# Fitting a minibinder to a bacterial lysozyme

The starting design was an 83-residue minibinder whose four helices and connecting loops lay against a bacterial lysozyme. Every structure and every effect on binding described here was computed, not measured.

Target sequence: MNGTNGTQKGRRINAAGMAILKEREGLFLEAYKCPAGVWTIGYGCTKGIRPGMKITEAEAEEMLRKELAEFEERVEQTLSHIPLNDNQFSALVSLTYNCGPEPIAPGKVIRRCLEKRDYRGAAEGFLLWNKVGQRVLPGLVKRREMEKKLFLSEV

Starting binder: MKKEIAIKLAEEALDLFATGRNPRSIGEFNELYEEFKENVPDSLAKKFDDVLFEMKSLIFNGEHIDEKLSKKIDEFFEELEKQ

The predicted pose of the binder on its target:
């Protein structure tokens, strides 16, 4: 064995997945107080943010990539037994970044489909995650459709 | 009539607020939110504030909307429908 064990430490969202996040999360280069009363900057970072703070777009992306690492690791670990191409991995990272880990939890449609290598069924499962409470939100519908399209796209 | 406007405004504000970590337009959100408050009793405006605060607090702490908050959101809209 040449030292390869199949784990993918540091597997990262690709450019297409990052584009979805940048479009859907929004960008602010100067700290603003969000409607919930929390100081926010970049693509939604709130840790250590002060009034008057300013960052560059490169710094905002660096902050986003640091936050993404947790979700990239979770998707990789949770689905380590399921082959995923880079578009599929990236779509799942985008989905779980927005919704948390529940869409890929055992018993959920996406998870059940992936376990059967039914990638088309898994892609349709993205469309189920478009609600807050019982209310379908048009912005979530659009985001899920973008993520589904990426999931089905050829590498 | 007035409640129908309030429901639509709350849905639109929630959509801008909930689809990502930043609202796509802070100005548009603030306009919808202020107009919503003009169309409801103060008690409902405060309940909407609580929903928005809890939602962003979970997301900003690396958490996500859970079943408890989802139920609170549903109850808020049910109360709006009764206006």
């Amino acid at each position: 064995m040449n030292g390869t064990n199949g784990t993918q430490k540091g597997r990262r969202i690709n450019a297409a997945g990052m584009a979805i996040l940048k479009e859907r999360e929004g960008l602010f280069l100067e700290a603003y107080k969000c409607p919930a009363g929390v100081w926010t900057i970049g693509y939604g970072c709130t840790k250590g943010i002060r009034p008057g703070m300013k960052i560059t777009e490169a710094e905002a992306e660096e902050m986003l990539r640091k936050e993404l690492a947790e979700f990239e690791e979770r998707v990789e670990q949770t689905l380590s037994h399921i082959p995923l191409n880079d578009n599929q991995f990236s779509a799942l990272v985008s989905l779980t970044y927005n919704c948390g880990p529940e869409p890929i939890a055992p018993g959920k449609v996406i998870r059940r489909c992936l376990e059967k290598r039914d990638y088309r069924g898994a892609a349709e499962g993205f469309l189920l995650w478009n609600k807050v409470g019982q209310r379908v939100l048009p912005g979530l519908v659009k985001r899920r459709e973008m993520e589904k399209k990426l999931f089905l796209s050829e590498v | 009539m007035k409640k129908e406007i309030a429901i639509k405004l709350a849905e639109e504000a929630l959509d801008l607020f909930a689809t990502g970590r930043n609202p796509r337009s802070i100005g548009e959100f603030n306009e919808l939110y202020e107009e919503f408050k003009e169309n409801v009793p103060d008690s409902l405006a405060k309940k909407f504030d609580d929903v928005l605060f809890e939602m962003k607090s979970l997301i900003f702490n690396g958490e996500h909307i859970d079943e408890k908050l989802s139920k609170k959101i549903d109850e808020f809209f049910e109360e709006l429908e009764k206006q």

The binder's first loop was rich in polar contacts: its Arg21 formed a salt bridge with target Glu67, and its Asn22 hydrogen-bonded to the target backbone at Glu25, Gly26 and Gly42. In another loop, binder His64 lay against target Phe71, Cys99 and Gly100. Binder Phe17 and Phe29 met target Pro35, while the first and fourth helices covered the target loop around Val132 and Arg135. Each trial mutated the best design so far, called the parent.

## The first helix, the following loop and their neighbours

Trial 1 introduced D15M/F17W, and the binder's predicted hold on the target was far weaker. In the first helix, Asp15 had touched target Leu137 and hydrogen-bonded to the Gly139 backbone, while Phe17 had rested on target Pro35. Methionine cannot reproduce that bond and tryptophan needs more room, but the variant could not be placed reliably, so the cause remained open.

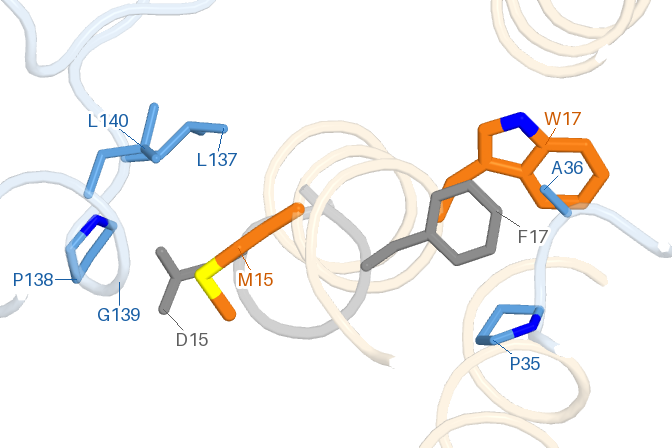
D15M/F17W near target Pro35, Leu137 and Gly139, with old side chains gray, new ones orange and target residues blue. These views use one predicted model apiece and draw its polar contacts as dashes; the text follows the consensus of the predictions, so the two can differ.

Carrying F17Y/H64F in trial 2, the binder improved on the parent in predicted binding. Tyr17 kept the contact with target Pro35. Phe64 gave up the histidine's hydrogen bonds to the target backbone but spread onto target Asn98 and Pro101. Broader packing may have repaid the lost bonds, although neither mutation was tested alone. Both were carried forward.

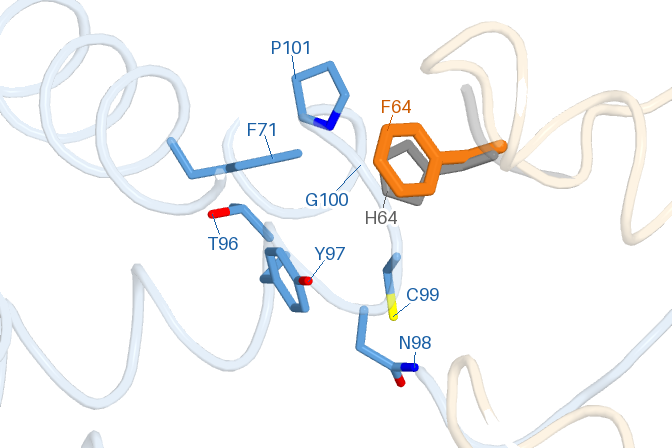
H64F beside target Phe71 and the stretch from Thr96 to Pro101.

Against this new parent, A18L/K56Y in trial 3 lowered computed affinity. Leu18 reached target Val132, and Tyr56, in the third helix, stayed on target Ala36 while exchanging Cys34 for Val38. However, the backbones of binder Thr19 and Arg21 lost their hydrogen bonds to target Arg143 and Glu25, suggesting that the added bulk unsettled the first loop.

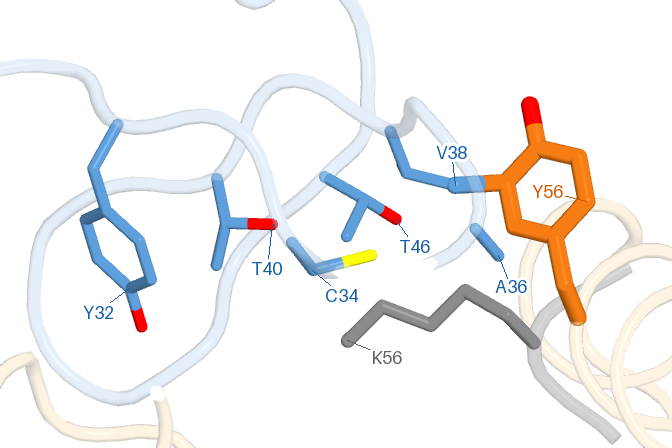
K56Y among target Cys34, Ala36 and Val38.

In trial 4, the E11D/A18K/M55L variant had a much weaker modelled hold. The shorter Asp11 kept the salt bridge to target Arg135 but no longer lay against it. Lys18 bonded to the backbone of target Asn98, and Leu55 lost a faint contact with target Val132. The same first-loop bonds disappeared as in trial 3, hinting that position 18 had little room for a long side chain.

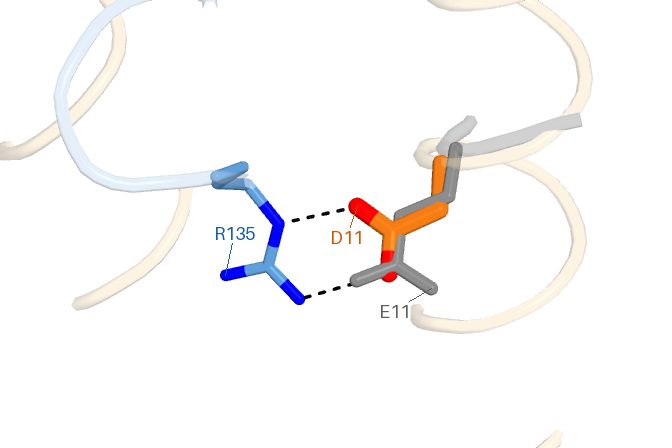
E11D facing target Arg135.

With G20I/I26L in trial 5, the binder was impaired in predicted binding. Ile20 only brushed the target, and Leu26, in the second helix, left the rings of target Phe28 and Tyr32 for Pro35. Binder Asn22 also lost its backbone-to-backbone bond with target Glu25. Leucine matches isoleucine in size, but its different branching may have suited that aromatic patch less well.

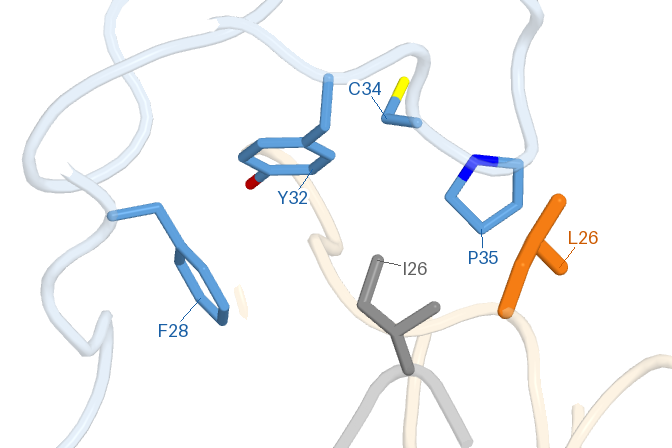
I26L near target Phe28, Tyr32 and Pro35.

## The binder loops facing target Glu25 and Cys99

Relative to the parent, still the trial 2 design, R21K/F29L/F64M in trial 6 sharply lowered predicted affinity. Lys21 retained the charge but neither the salt bridge to target Glu67 nor the contacts with Tyr97, plausibly because lysine lacks arginine's broad, flat hydrogen-bonding group. Leu29 stayed on target Pro35, Met64 traded the ring's wide footprint for target Glu102, and the whole binder shifted.

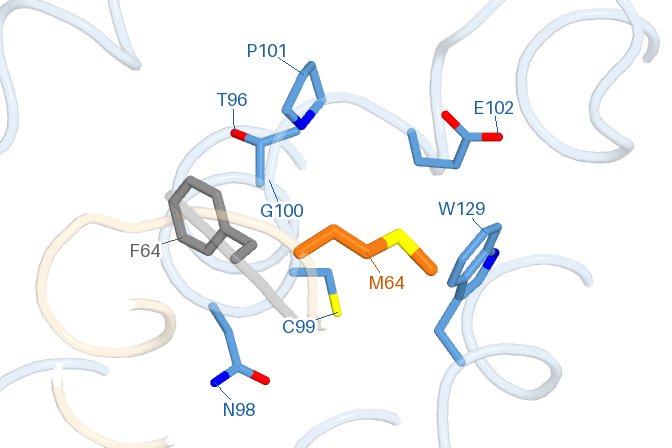
F64M beside target Cys99, Pro101 and Glu102.

In trial 7, the F64S/D74N variant was predicted to hold the target more strongly. Ser64 replaced aromatic packing with hydrogen bonds to the backbone of target Cys99 and Glu102, and the backbone of binder Gly62 gained a bond to target Arg74. Asn74, in the binder's fourth helix, preserved the aspartate's contacts with target Gly133 and Gln134. Exposed backbone is a natural partner for a small hydroxyl group, though removing the charge at position 74 could also have helped. This design became the parent.

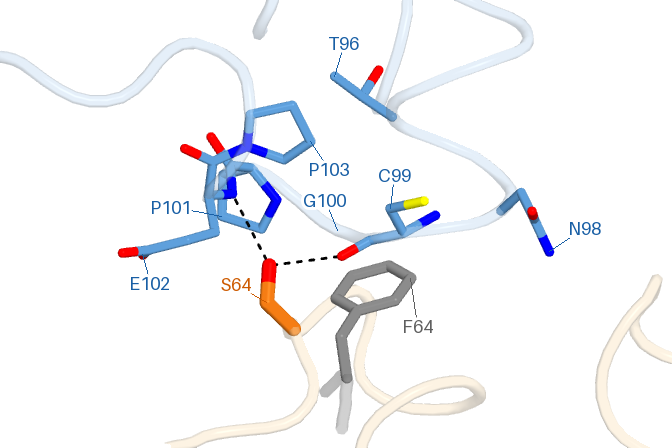
F64S along the target stretch from Cys99 to Pro103.

Carrying G62A/S64T/F77L in trial 8, the binder was severely impaired in computed binding, and no dependable arrangement emerged. The mutations added methyl groups where Gly62 and Ser64 had bonded to the target, and removed the Phe77 ring from target Arg135. Either crowding in the loop or loss of that ring could have been responsible.

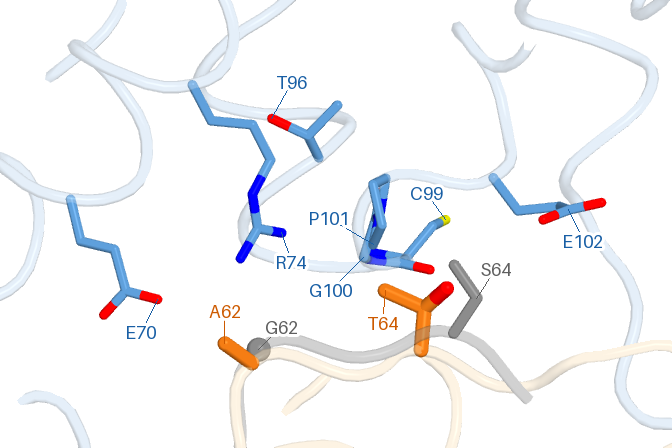
S64T and G62A near target Arg74, Cys99 and Glu102, with the variant laid onto the parent's pose.

With the parent as the baseline, R24K/S70N in trial 9 left expected affinity about the same. Binder Arg24 had sat near the like charge of the target's own Arg24, whereas Lys24 bonded to the backbone of target Glu23. Asn70 turned a glancing contact with target Gly133 into packing and a hydrogen bond. Lost contacts with target Tyr32 and Tyr97 may have cancelled these gains, and the parent was retained.

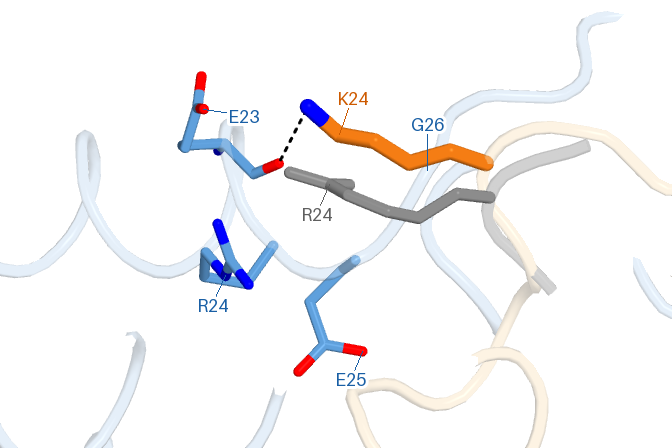
Binder R24K near target Glu23, Arg24 and Glu25.

In trial 10, the R24K/S64F variant had a far weaker predicted hold. Lys24 again reached target Glu23 but remained near target Arg24. Phe64 touched only target Cys99, and the serine's hydrogen bonds vanished, along with the bond from binder Gly62 to target Arg74. The ring had not recovered its earlier footprint, so its value seemed to depend on its surroundings.

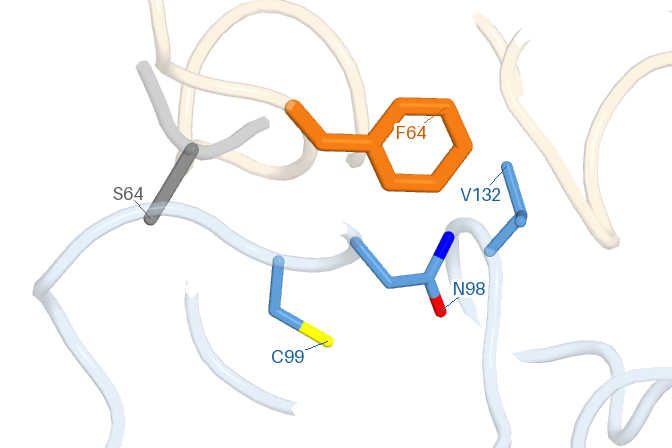
S64F near target Asn98, Cys99 and Val132, with the parent laid onto the new pose.

## Around target Asn98 and the flanking surfaces

With T19V/G20Q/N39E in trial 11, the binder improved in modelled binding. Thr19 had lain on target Gly139 with its backbone bonded to Arg143; Val19 instead met target Leu140, a suitable nonpolar partner, and bonded through its backbone to Asn98. Gln20 only grazed the target, and Glu39 made no lasting contact. Binder Tyr17 and Arg21 gained bonds to the backbone of target Ala36 and Tyr97, while binder Asn22 lost some contacts. The loop appeared to have settled differently, with no single mutation clearly responsible, and all three entered the parent.

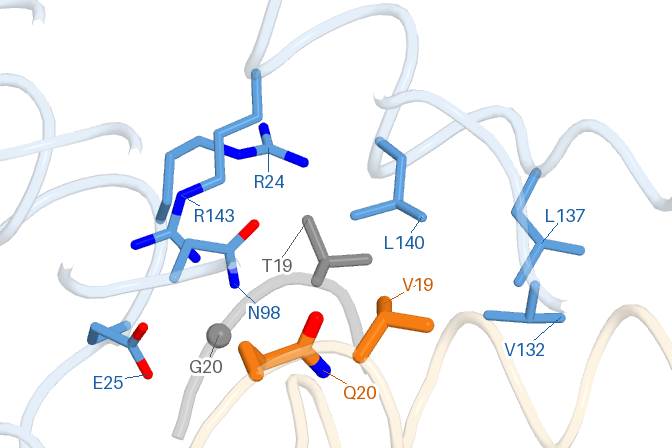
T19V/G20Q among target Glu25, Asn98, Leu140 and Arg143.

Compared with that parent, G62H/N74Q in trial 12 greatly lowered predicted affinity and left the binder's position uncertain. Gly62 had skimmed target Phe71 and Arg74, where a ring might not fit. Glutamine's extra carbon might also have spoiled the bond from binder Asn74 to the backbone of target Gln134.

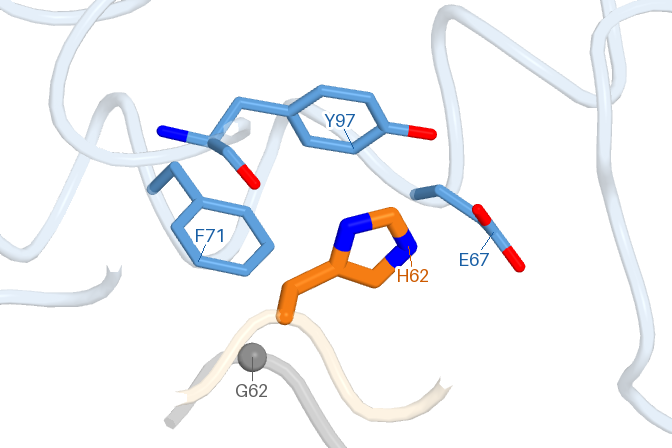
G62H with target Glu67, Phe71 and Tyr97.

In trial 13, the L14Y/I59L variant had a much weaker computed hold, with no trustworthy placement. Leu14 had only lightly touched target Val132 and Leu137, as Ile59 had target Asn98. Such faint contacts did not explain the result; disturbed packing between the binder's own helices was one possibility.

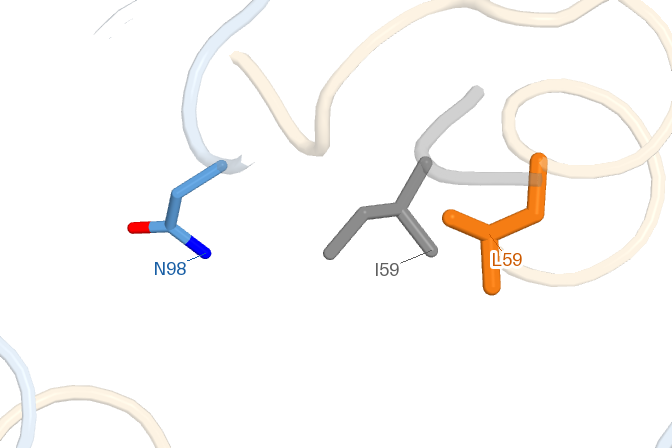
I59L near target Asn98, with the variant laid onto the parent's pose.

Carrying R24Q/I73V in trial 14, the binder was greatly impaired in predicted binding. Gln24 removed the like-charge pairing with target Arg24, and the smaller Val73 kept target Val132 but lost Gly133. The binder shifted, its Tyr17 leaving target Pro35 and Ala36 and its Arg21 losing the bond to target Glu25. Any benefit from relieving the repulsion was apparently outweighed.

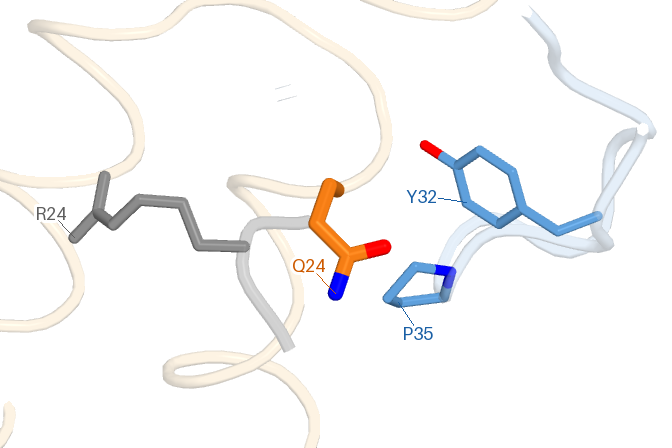
R24Q near target Tyr32 and Pro35, with the parent laid onto the new pose.

Against the parent, N22T/F77W/E81K in trial 15 steeply lowered expected affinity, and the complex could not be modelled with confidence. Threonine was probably too short to reproduce the bonds from binder Asn22 to target Glu25, Gly26, Tyr32 and Gly42. In the fourth helix, Trp77 enlarged the ring that had met target Arg135, and Lys81 reversed a charge that had paired with it.

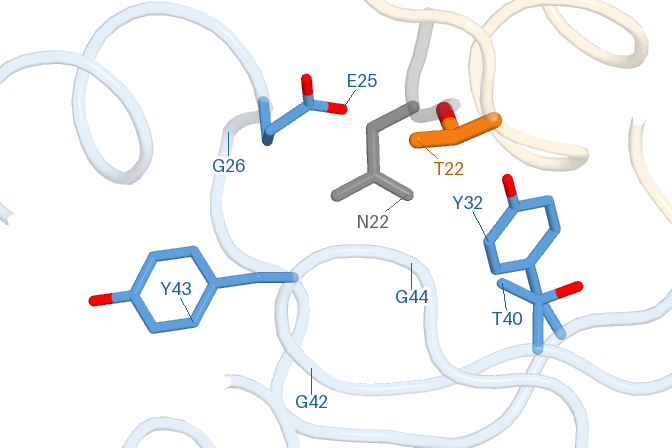
N22T among target Glu25, Gly26, Tyr32 and Gly42.

In trial 16, the Q20W/F60N/E63T variant had a far weaker modelled hold. Trp20 gained packing against target Arg24 and Arg143, but Asn60 all but withdrew from target Cys34, Val38 and Thr46, which the phenylalanine had covered. Thr63 remained peripheral, and binder Asn22 lost a backbone bond to target Glu25. Uncovering that largely nonpolar patch was a likely cost.

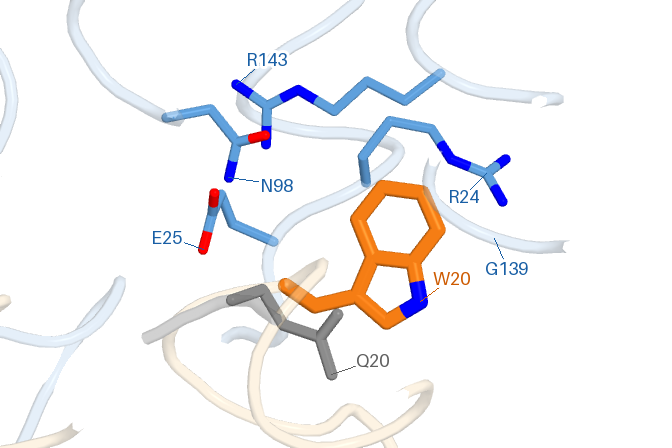
Q20W near target Arg24 and Arg143.

## The first helix and its partners across the interface

With L14E/S64N in trial 17, the binder was strongly impaired in computed binding and found no convincing position. Glu14 put a charge near nonpolar target Val132 and Leu137, while Asn64 may have been too long to copy the serine's bonds to target Cys99 and Glu102. The two effects could not be separated.

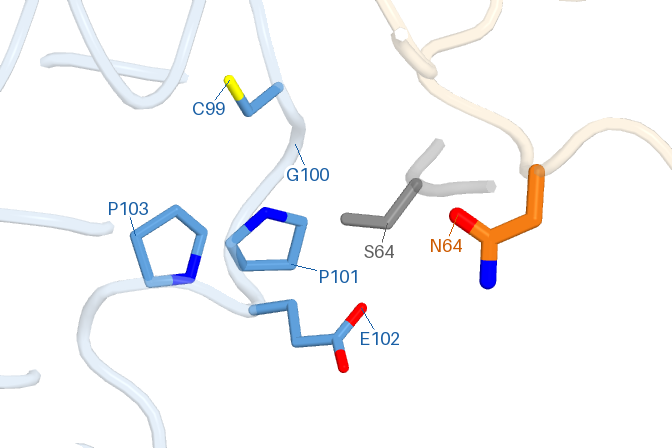
S64N beside target Cys99, Gly100 and Glu102.

Relative to the parent, E11Y/S70H/N74P in trial 18 drastically lowered predicted affinity, leaving no reliable contacts to inspect. Tyr11 removed a charge paired with target Arg135, and His70 added bulk near target Gly133. Pro74 could not replace the asparagine's bond to target Gln134 and may have distorted the fourth helix, since proline lacks a backbone amide hydrogen.

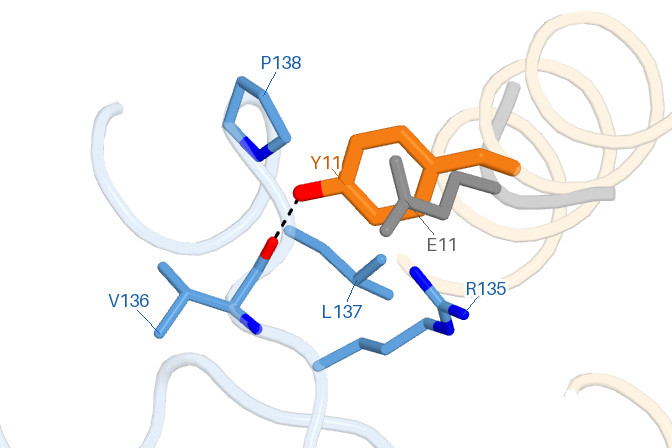
E11Y near target Arg135 and Leu137.

In trial 19, the Y17I/F77D variant had a much weaker predicted hold and an unresolved placement. Tyr17 had lain on target Pro35 and bonded to the Ala36 backbone, and Phe77 had rested against target Arg135. Both rings were removed, and offering that arginine an opposite charge evidently did not compensate.

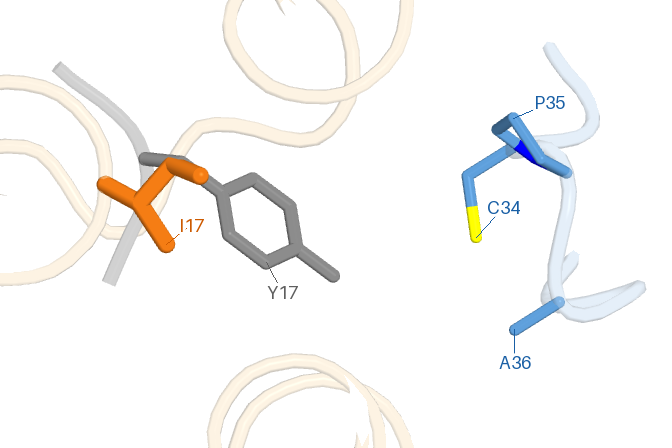
Y17I beside target Cys34, Pro35 and Ala36.

## The interface as a whole

The best design came from trial 11. It differed from the start by F17Y/T19V/G20Q/N39E/H64S/D74N, had a confidently modelled interface and was predicted to bind far better.

Final binder: MKKEIAIKLAEEALDLYAVQRNPRSIGEFNELYEEFKEEVPDSLAKKFDDVLFEMKSLIFNGESIDEKLSKKINEFFEELEKQ

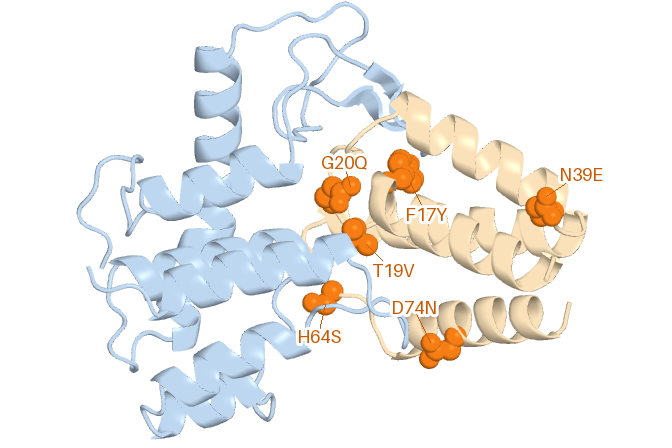
The final complex, with the target pale blue, the binder pale orange and side chains that differ from the start as orange spheres.

The predictions favored compact polar side chains where the target offered backbone: binder Asp15 at target Gly139, Asn22 at target Glu25, Gly26 and Gly42, Ser64 at target Cys99 and Glu102, and Asn74 at target Gln134. They favored aromatic rings at binder positions 17, 29 and 60 over the target's Cys34 to Val38 patch, arginine at 21 against target Tyr97, and nonpolar Val19 and Ile73 against target Leu140 and Val132. Target Arg135 was best served by charge and packing together, from binder Glu11, Glu81 and Phe77.

The predictions disfavored variants that enlarged binder Ala18 or Gly62, replaced Leu14, Arg21 or Asn22, or removed the interface rings. Because mutations always came in groups, these preferences were inferences about individual positions. Across the trials, a new contact was no guarantee of better predicted binding when established ones were lost alongside it.